User: What are the target and the starting binder?

Expert: The target, a DUF2190 family protein or one domain of it: MANTFKLKTKPSLTTSLAAYYTVPSSTTAVVLGISLANITSGSVTADVLVVSDTSDTETNANTYLGKGLPIPAGGTLEIMQGNKLVLQTTDAIQAKASATSSVDLLISVMEIT

The starting minibinder, 74 residues long: SSESSELTEEQKEEMKQQAKQFAKAFKKVMKNIEKRAGGGSELLKKNLEKIYQKMMKNMQDFFEEEFAEQQQQS

Folding the sequences together gives this model.
């Protein structure tokens, strides 16, 4: 059994949801942090969606961790707030922002293989 | 090891090295975010430092669960 810390980043989210972390095969991922930073001088919003690949569970709905999350100029959000989210192989974290070139995303995970 | 509370010294050292690499990568990303924002926002810099400190605390709490003897100061 191996535990590996990984940092996944996406500078400049787009305005469409896209996956920026997908749990690898034979892996359990413990999401330690999901951080959003507004690099502009204006207010923006962001969405973060958990995609549950559902072949192995009874509940198969994708769920927003946050939708329309406001981020003021120079602001940051950390969505997990000390909680941990456990994901399995093929589950994903998707995100978007209200404007291009505005929000950078960091995802901190520990992968257990 | 089959017991979750016991790790070899090699496993403990490997995790410590991974945590150091993660912290360096996190700091580098924070510096890049600050540069992309134009470098002049003390508010953004402060908020990024808060995120860094929270992440280091989360990692420290994980190590204390796995390496109780190693994570406490003697």
């Amino acid at each position: 059994m191996a535990n590996t810390f990984k940092l996944k980043t996406k500078p400049s989210l787009t305005t469409s949801l896209a996956a920026y972390y997908t749990v690898p095969s034979s892996t359990t991922a413990v999401v330690l942090g999901i951080s959003l930073a507004n690099i502009t001088s204006g207010s923006v919003t962001a969405d973060v969606l958990v995609v549950s690949d559902t072949s192995d569970t009874e509940t198969n709905a994708n769920t927003y961790l946050g939708k329309g999350l406001p981020i003021p100029a120079g602001g940051t959000l950390e969505i997990m707030q000390g909680n941990k989210l456990v994901l399995q192989t093929t589950d994903a974290i998707q995100a978007k922002a209200s404007a291009t070139s505005s929000v950078d995303l960091l995802i901190s995970v520990m992968e257990i293989t | 090891s089959s017991e979750s509370s016991e790790l070899t010294e090699e496993q403990k050292e490997e995790m410590k090295q991974q945590a150091k690499q993660f912290a360096k990568a996190f700091k580098k990303v924070m510096k890049n975010i600050e540069k992309r924002a134009g470098g002049g926002s003390e508010l953004l810099k402060k908020n990024l430092e808060k995120i860094y400190q929270k992440m280091m605390k989360n990692m420290q709490d994980f190590f204390e669960e796995e390496f109780a003897e190693q994570q406490q100061q003697s």

User: Where does the binder sit?

Expert: Its two helices lie across target strands bearing F5, L7, L32, T76, L106 and S108, with the connecting loop near target I39. All structures and binding outcomes here are computed, not measured. Each candidate makes replacements in the parent, the best binder so far.

User: Is A37->K expected to enhance or reduce affinity?

Expert: It is expected to reduce it sharply. Binder A37, in the loop, rests against target I39, whereas the lysine candidate has no reliable placement. A long, charged side chain may suit that hydrophobic neighbor poorly.

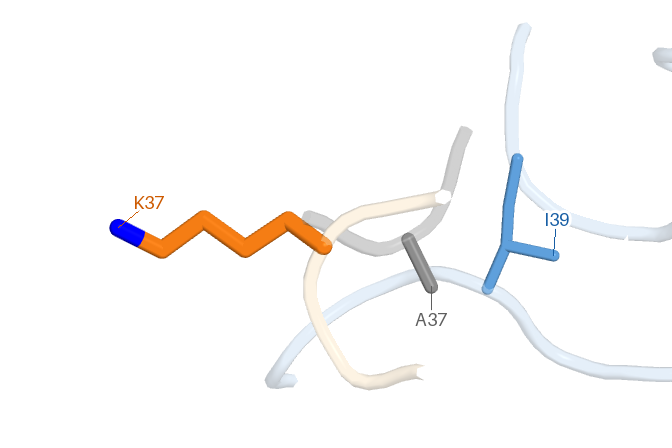
A37->K beside target I39, with the old side chain gray, the new one orange and target residues blue. The close-ups each come from a single predicted structure, whose polar contacts are dashed; the text goes by what most predictions agree on, which may be fewer bonds.

User: Is the I33->M + R36->L candidate predicted to bind more strongly?

Expert: No, it appears to bind far more weakly. In the parent's first helix, I33 touches target D104 and L106, while R36 meets target P11 and I39 and forms a salt bridge with D104. Leucine cannot keep that bridge, but the candidate's placement is uncertain and neither replacement can be blamed alone.

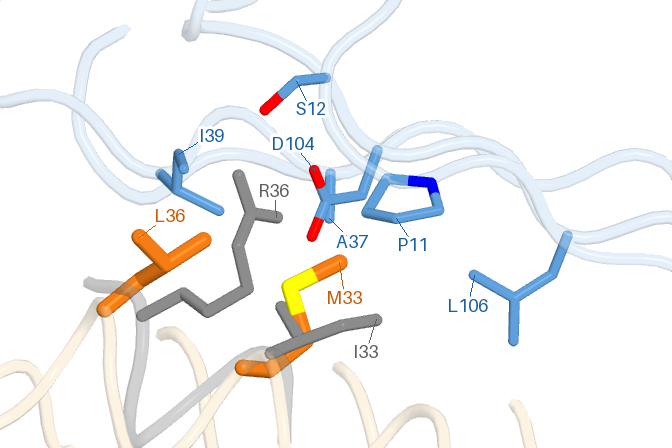
I33->M + R36->L laid onto the parent's pose, near target P11, I39, D104 and L106.

User: In what direction, if any, would M55->Q move binding?

Expert: Upward, by prediction. In the second helix, methionine lies against target L32 and S108. Glutamine stays against S108 and hydrogen-bonds to it, suggesting that this spot rewards a polar partner. This candidate becomes the parent.

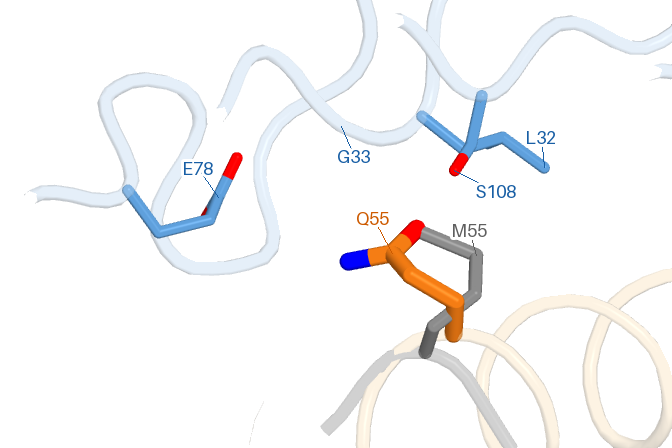
M55->Q among target L32, G33, E78 and S108.

User: What is G40->P expected to do to affinity?

Expert: It is expected to enhance it. The loop glycine has no steady contact, while proline sits against target A73 and G74. Binder G38 gains a backbone hydrogen bond with target I39, and binder R36 bonds to target S12, though some nearby contacts disappear. Replacing flexible glycine may help settle the loop. The proline is carried forward.

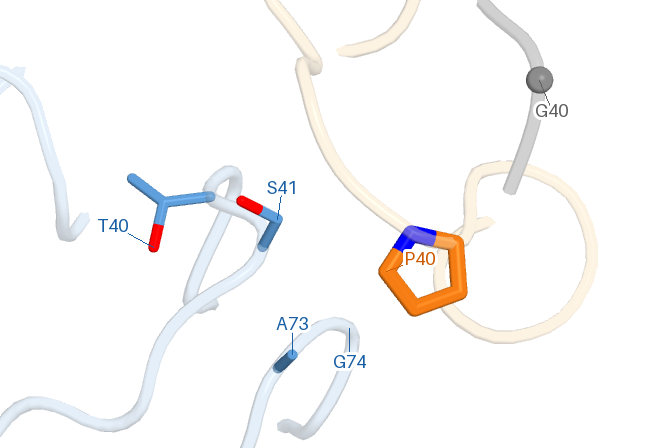
G40->P near target A73 and G74, with the old binder laid onto the new pose.

User: Does N58->F give stronger predicted binding?

Expert: No, much weaker. This second-helix asparagine hydrogen-bonds to the backbone of target L32. Phenylalanine instead touches target F5, L32 and K84, while binder F22 loses target F5 and the loop's G38 loses its backbone bond. The bulky ring may unseat the binder elsewhere.

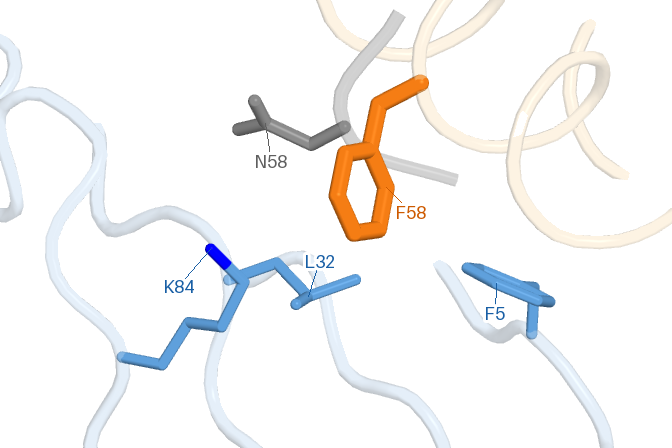
N58->F beside target F5, L32 and K84.

User: Which way would I51->Y + F62->L move binding?

Expert: Downward, in the prediction. Both lie in the second helix. Isoleucine touches target S35 and T76; tyrosine reaches farther, hydrogen-bonding to target G33 and S108. At binder position 62, leucine keeps target M110 but trades N3 for F5 and L32. Meanwhile, binder F22 and F26 lose target F5 and L106, respectively. Those losses may outweigh the new bonds, though the replacements' effects cannot be separated.

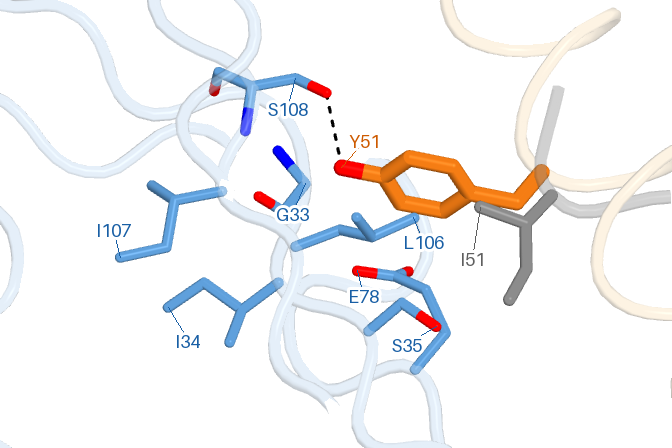
I51->Y near target G33, S35, E78, L106 and S108.

User: Is Q18->S expected to raise or lower affinity?

Expert: It is expected to do neither. This first-helix glutamine touches target T4 and hydrogen-bonds to the backbone of N3 and F5. Serine keeps all but the N3 bond, and binder M15 and A19 now reach target F5, perhaps compensating. The parent stays.

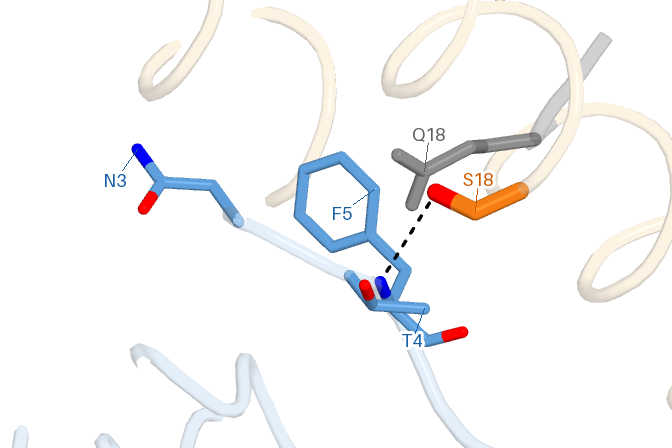
Q18->S alongside target N3, T4 and F5.

User: Is Q18->S + A19->L predicted to bind more strongly?

Expert: Yes, it appears to. Serine again bonds to the backbone of target F5, and leucine lies against that residue, where the parent's alanine has no steady contact. Binder Q11 and M15 also engage the target's N-terminal strand. Since serine alone is neutral, the gain points to leucine, probably through hydrophobic packing. Both replacements enter the parent.

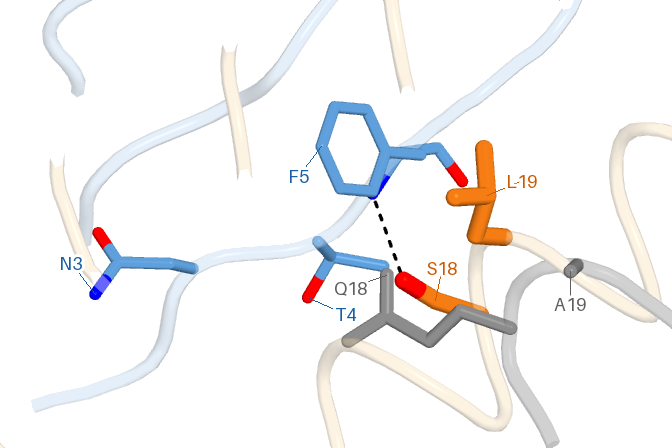
Q18->S + A19->L beside target N3, T4 and F5.

User: Where would F22->V + I33->K take binding?

Expert: Steeply downward, by prediction. In the first helix, valine retains phenylalanine's contacts with target F5, K6 and L7 but falls short of S108. Lysine stays near target D104, as isoleucine does, and adds target A37 and I39, without a salt bridge. Losing the ring or crowding in a charge could each be responsible.

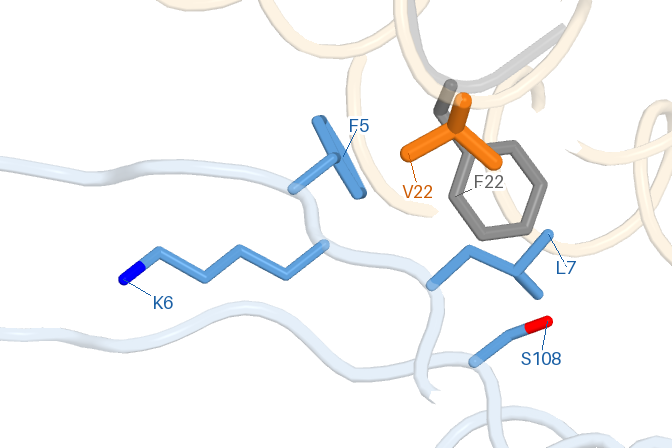
F22->V near target F5, K6, L7 and S108.

User: Should R36->K + L44->E enhance or reduce affinity?

Expert: A large reduction is expected, and the candidate cannot be placed reliably. In the parent, R36 pairs with target D104, and second-helix L44 covers target I39 and G74. Lysine keeps the charge but shortens the reach, while glutamate brings charge to a nonpolar patch. Either might explain the drop.

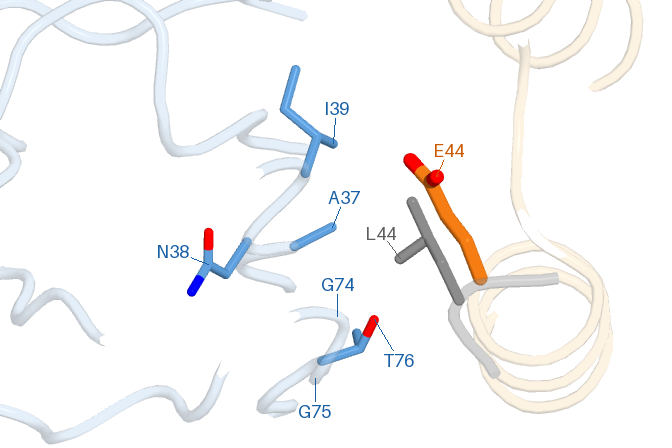
L44->E near target I39, G74 and T76.

User: Is the Q55->H candidate predicted to bind more tightly?

Expert: No, it appears comparable. In the current parent, glutamine touches target S108 and bonds to the backbone of L32. Histidine lies along target G33 through S35 and hydrogen-bonds to S35 and S108. One polar arrangement seems to substitute for another, and glutamine stays.

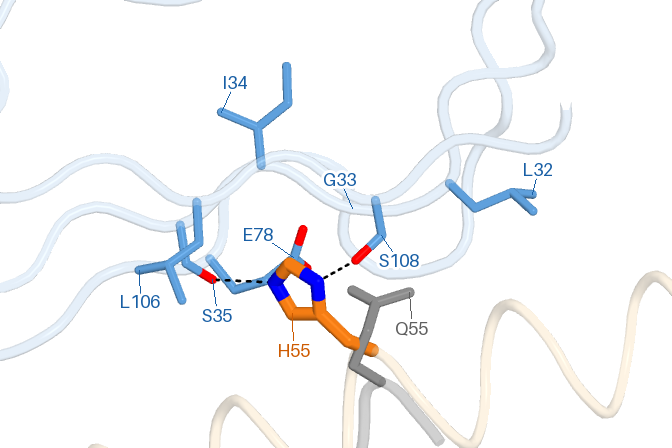
Q55->H among target L32, G33, S35 and S108.

User: In what direction, if any, would A37->G + L43->M shift binding?

Expert: Downward, as modelled. Binder position 37 only grazes target I39 with either residue. Early in the second helix, leucine rests on target G74, whereas methionine merely brushes A73 and G74. Looser packing or a floppier loop could be the cause.

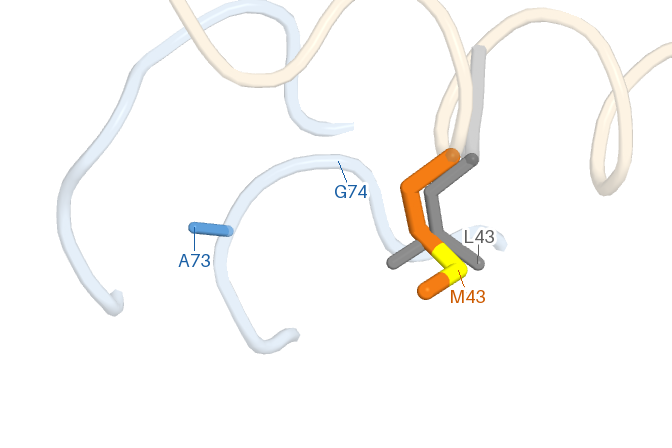
L43->M beside target A73 and G74.

User: Is N58->D expected to help or hurt affinity?

Expert: Neither is expected. Aspartate gives up the bond to the backbone of target L32 and just skims target G82. That bond seems dispensable, which supports bulk as phenylalanine's problem here. The parent keeps asparagine.

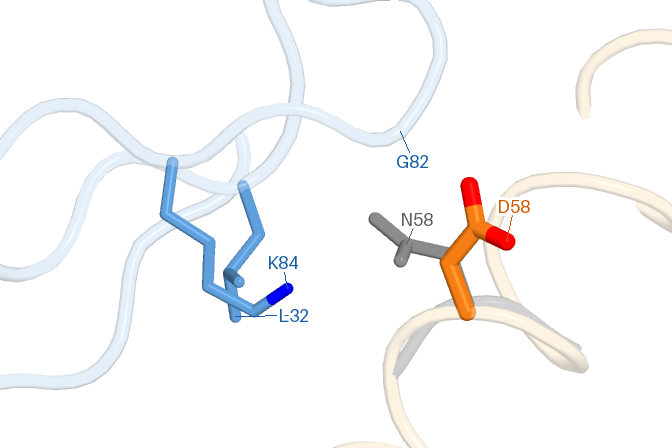
N58->D near target L32, G82 and K84.

User: Does M59->Q strengthen predicted binding?

Expert: No, it appears far weaker. This second-helix methionine spans target F5, L32 and S108, while glutamine retains only F5. Binder F62 and F63 also lose target F5. The replacement that helps at position 55 here seems to disrupt a hydrophobic cluster.

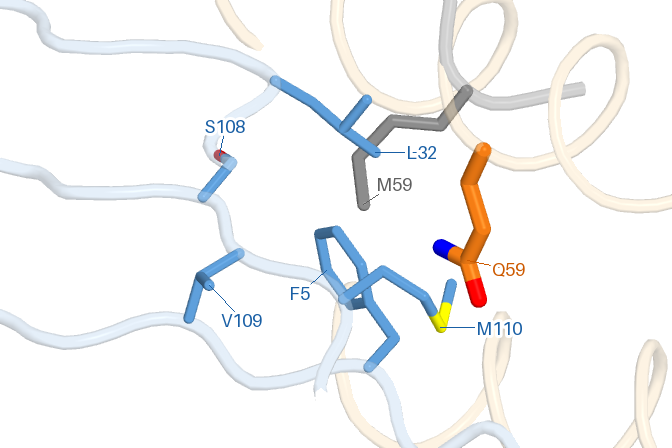
M59->Q among target F5, L32 and S108.

User: How would F26->M + Q55->Y move binding?

Expert: It is predicted to fall. In the first helix, methionine keeps phenylalanine's partners, target L7 and L106. Tyrosine trades glutamine's bond to target L32 for bonds to S35 and L106, while binder L48 and F67 lose target T76 and M110, respectively. Tyrosine's bulk or the missing ring at position 26 may matter, but the contacts do not settle which.

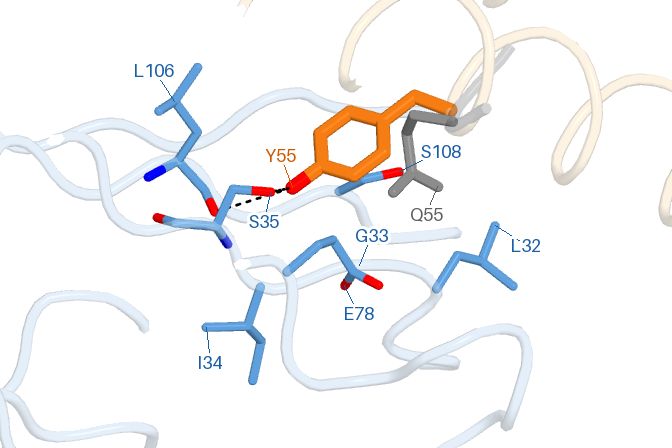
Q55->Y near target L32, G33, S35, L106 and S108.

User: Is P40->N expected to enhance or reduce affinity?

Expert: It is expected to do neither. Proline sits against target A73 and G74, while asparagine only brushes them and S41. The earlier gain may therefore owe more to removing glycine than to proline's particular packing. Proline stays.

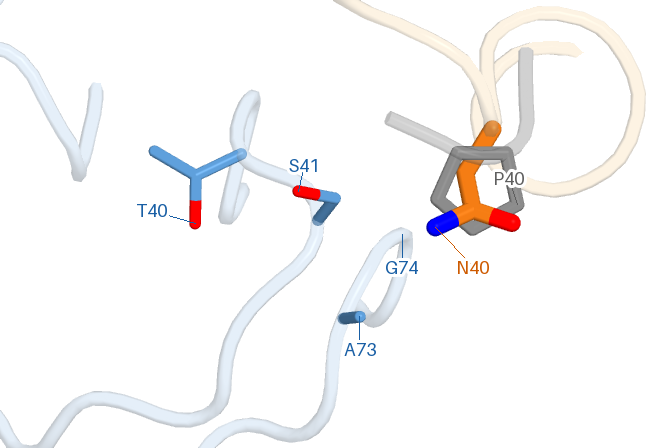
P40->N beside target S41, A73 and G74.

User: Which design is best overall?

Expert: The one carrying Q18->S + A19->L + G40->P + M55->Q. It has a confidently modelled interface and is predicted to bind far better than the start.

Its sequence: SSESSELTEEQKEEMKQSLKQFAKAFKKVMKNIEKRAGGPSELLKKNLEKIYQKQMKNMQDFFEEEFAEQQQQS

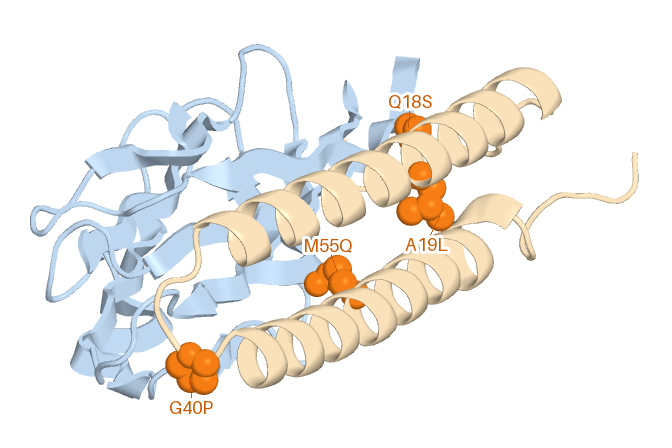
The final complex, with the target pale blue, the binder pale orange and side chains that differ from the start as orange spheres.

User: What does this target want from a binder?

Expert: The predictions favor hydrophobic cover over target F5, L7, L32 and L106, supplied by binder L19, F22, F26, M59 and F62. Positions 19 and 59 have the clearest support, since the aromatics change only in paired replacements.

They favor glutamine or histidine at binder position 55, near target S108, and proline or asparagine over glycine at 40. Binder position 18 accepts glutamine or serine against the backbone of target F5, and 58 accepts asparagine or aspartate. Paired replacements more tentatively support keeping binder R36 opposite target D104, and L43 and L44 over target G74.

They disfavor lysine at binder position 37, phenylalanine at 58 and glutamine at 59. Both candidates with a new tyrosine gain hydrogen bonds yet are predicted to bind more weakly, so avoid additions that cost existing packing.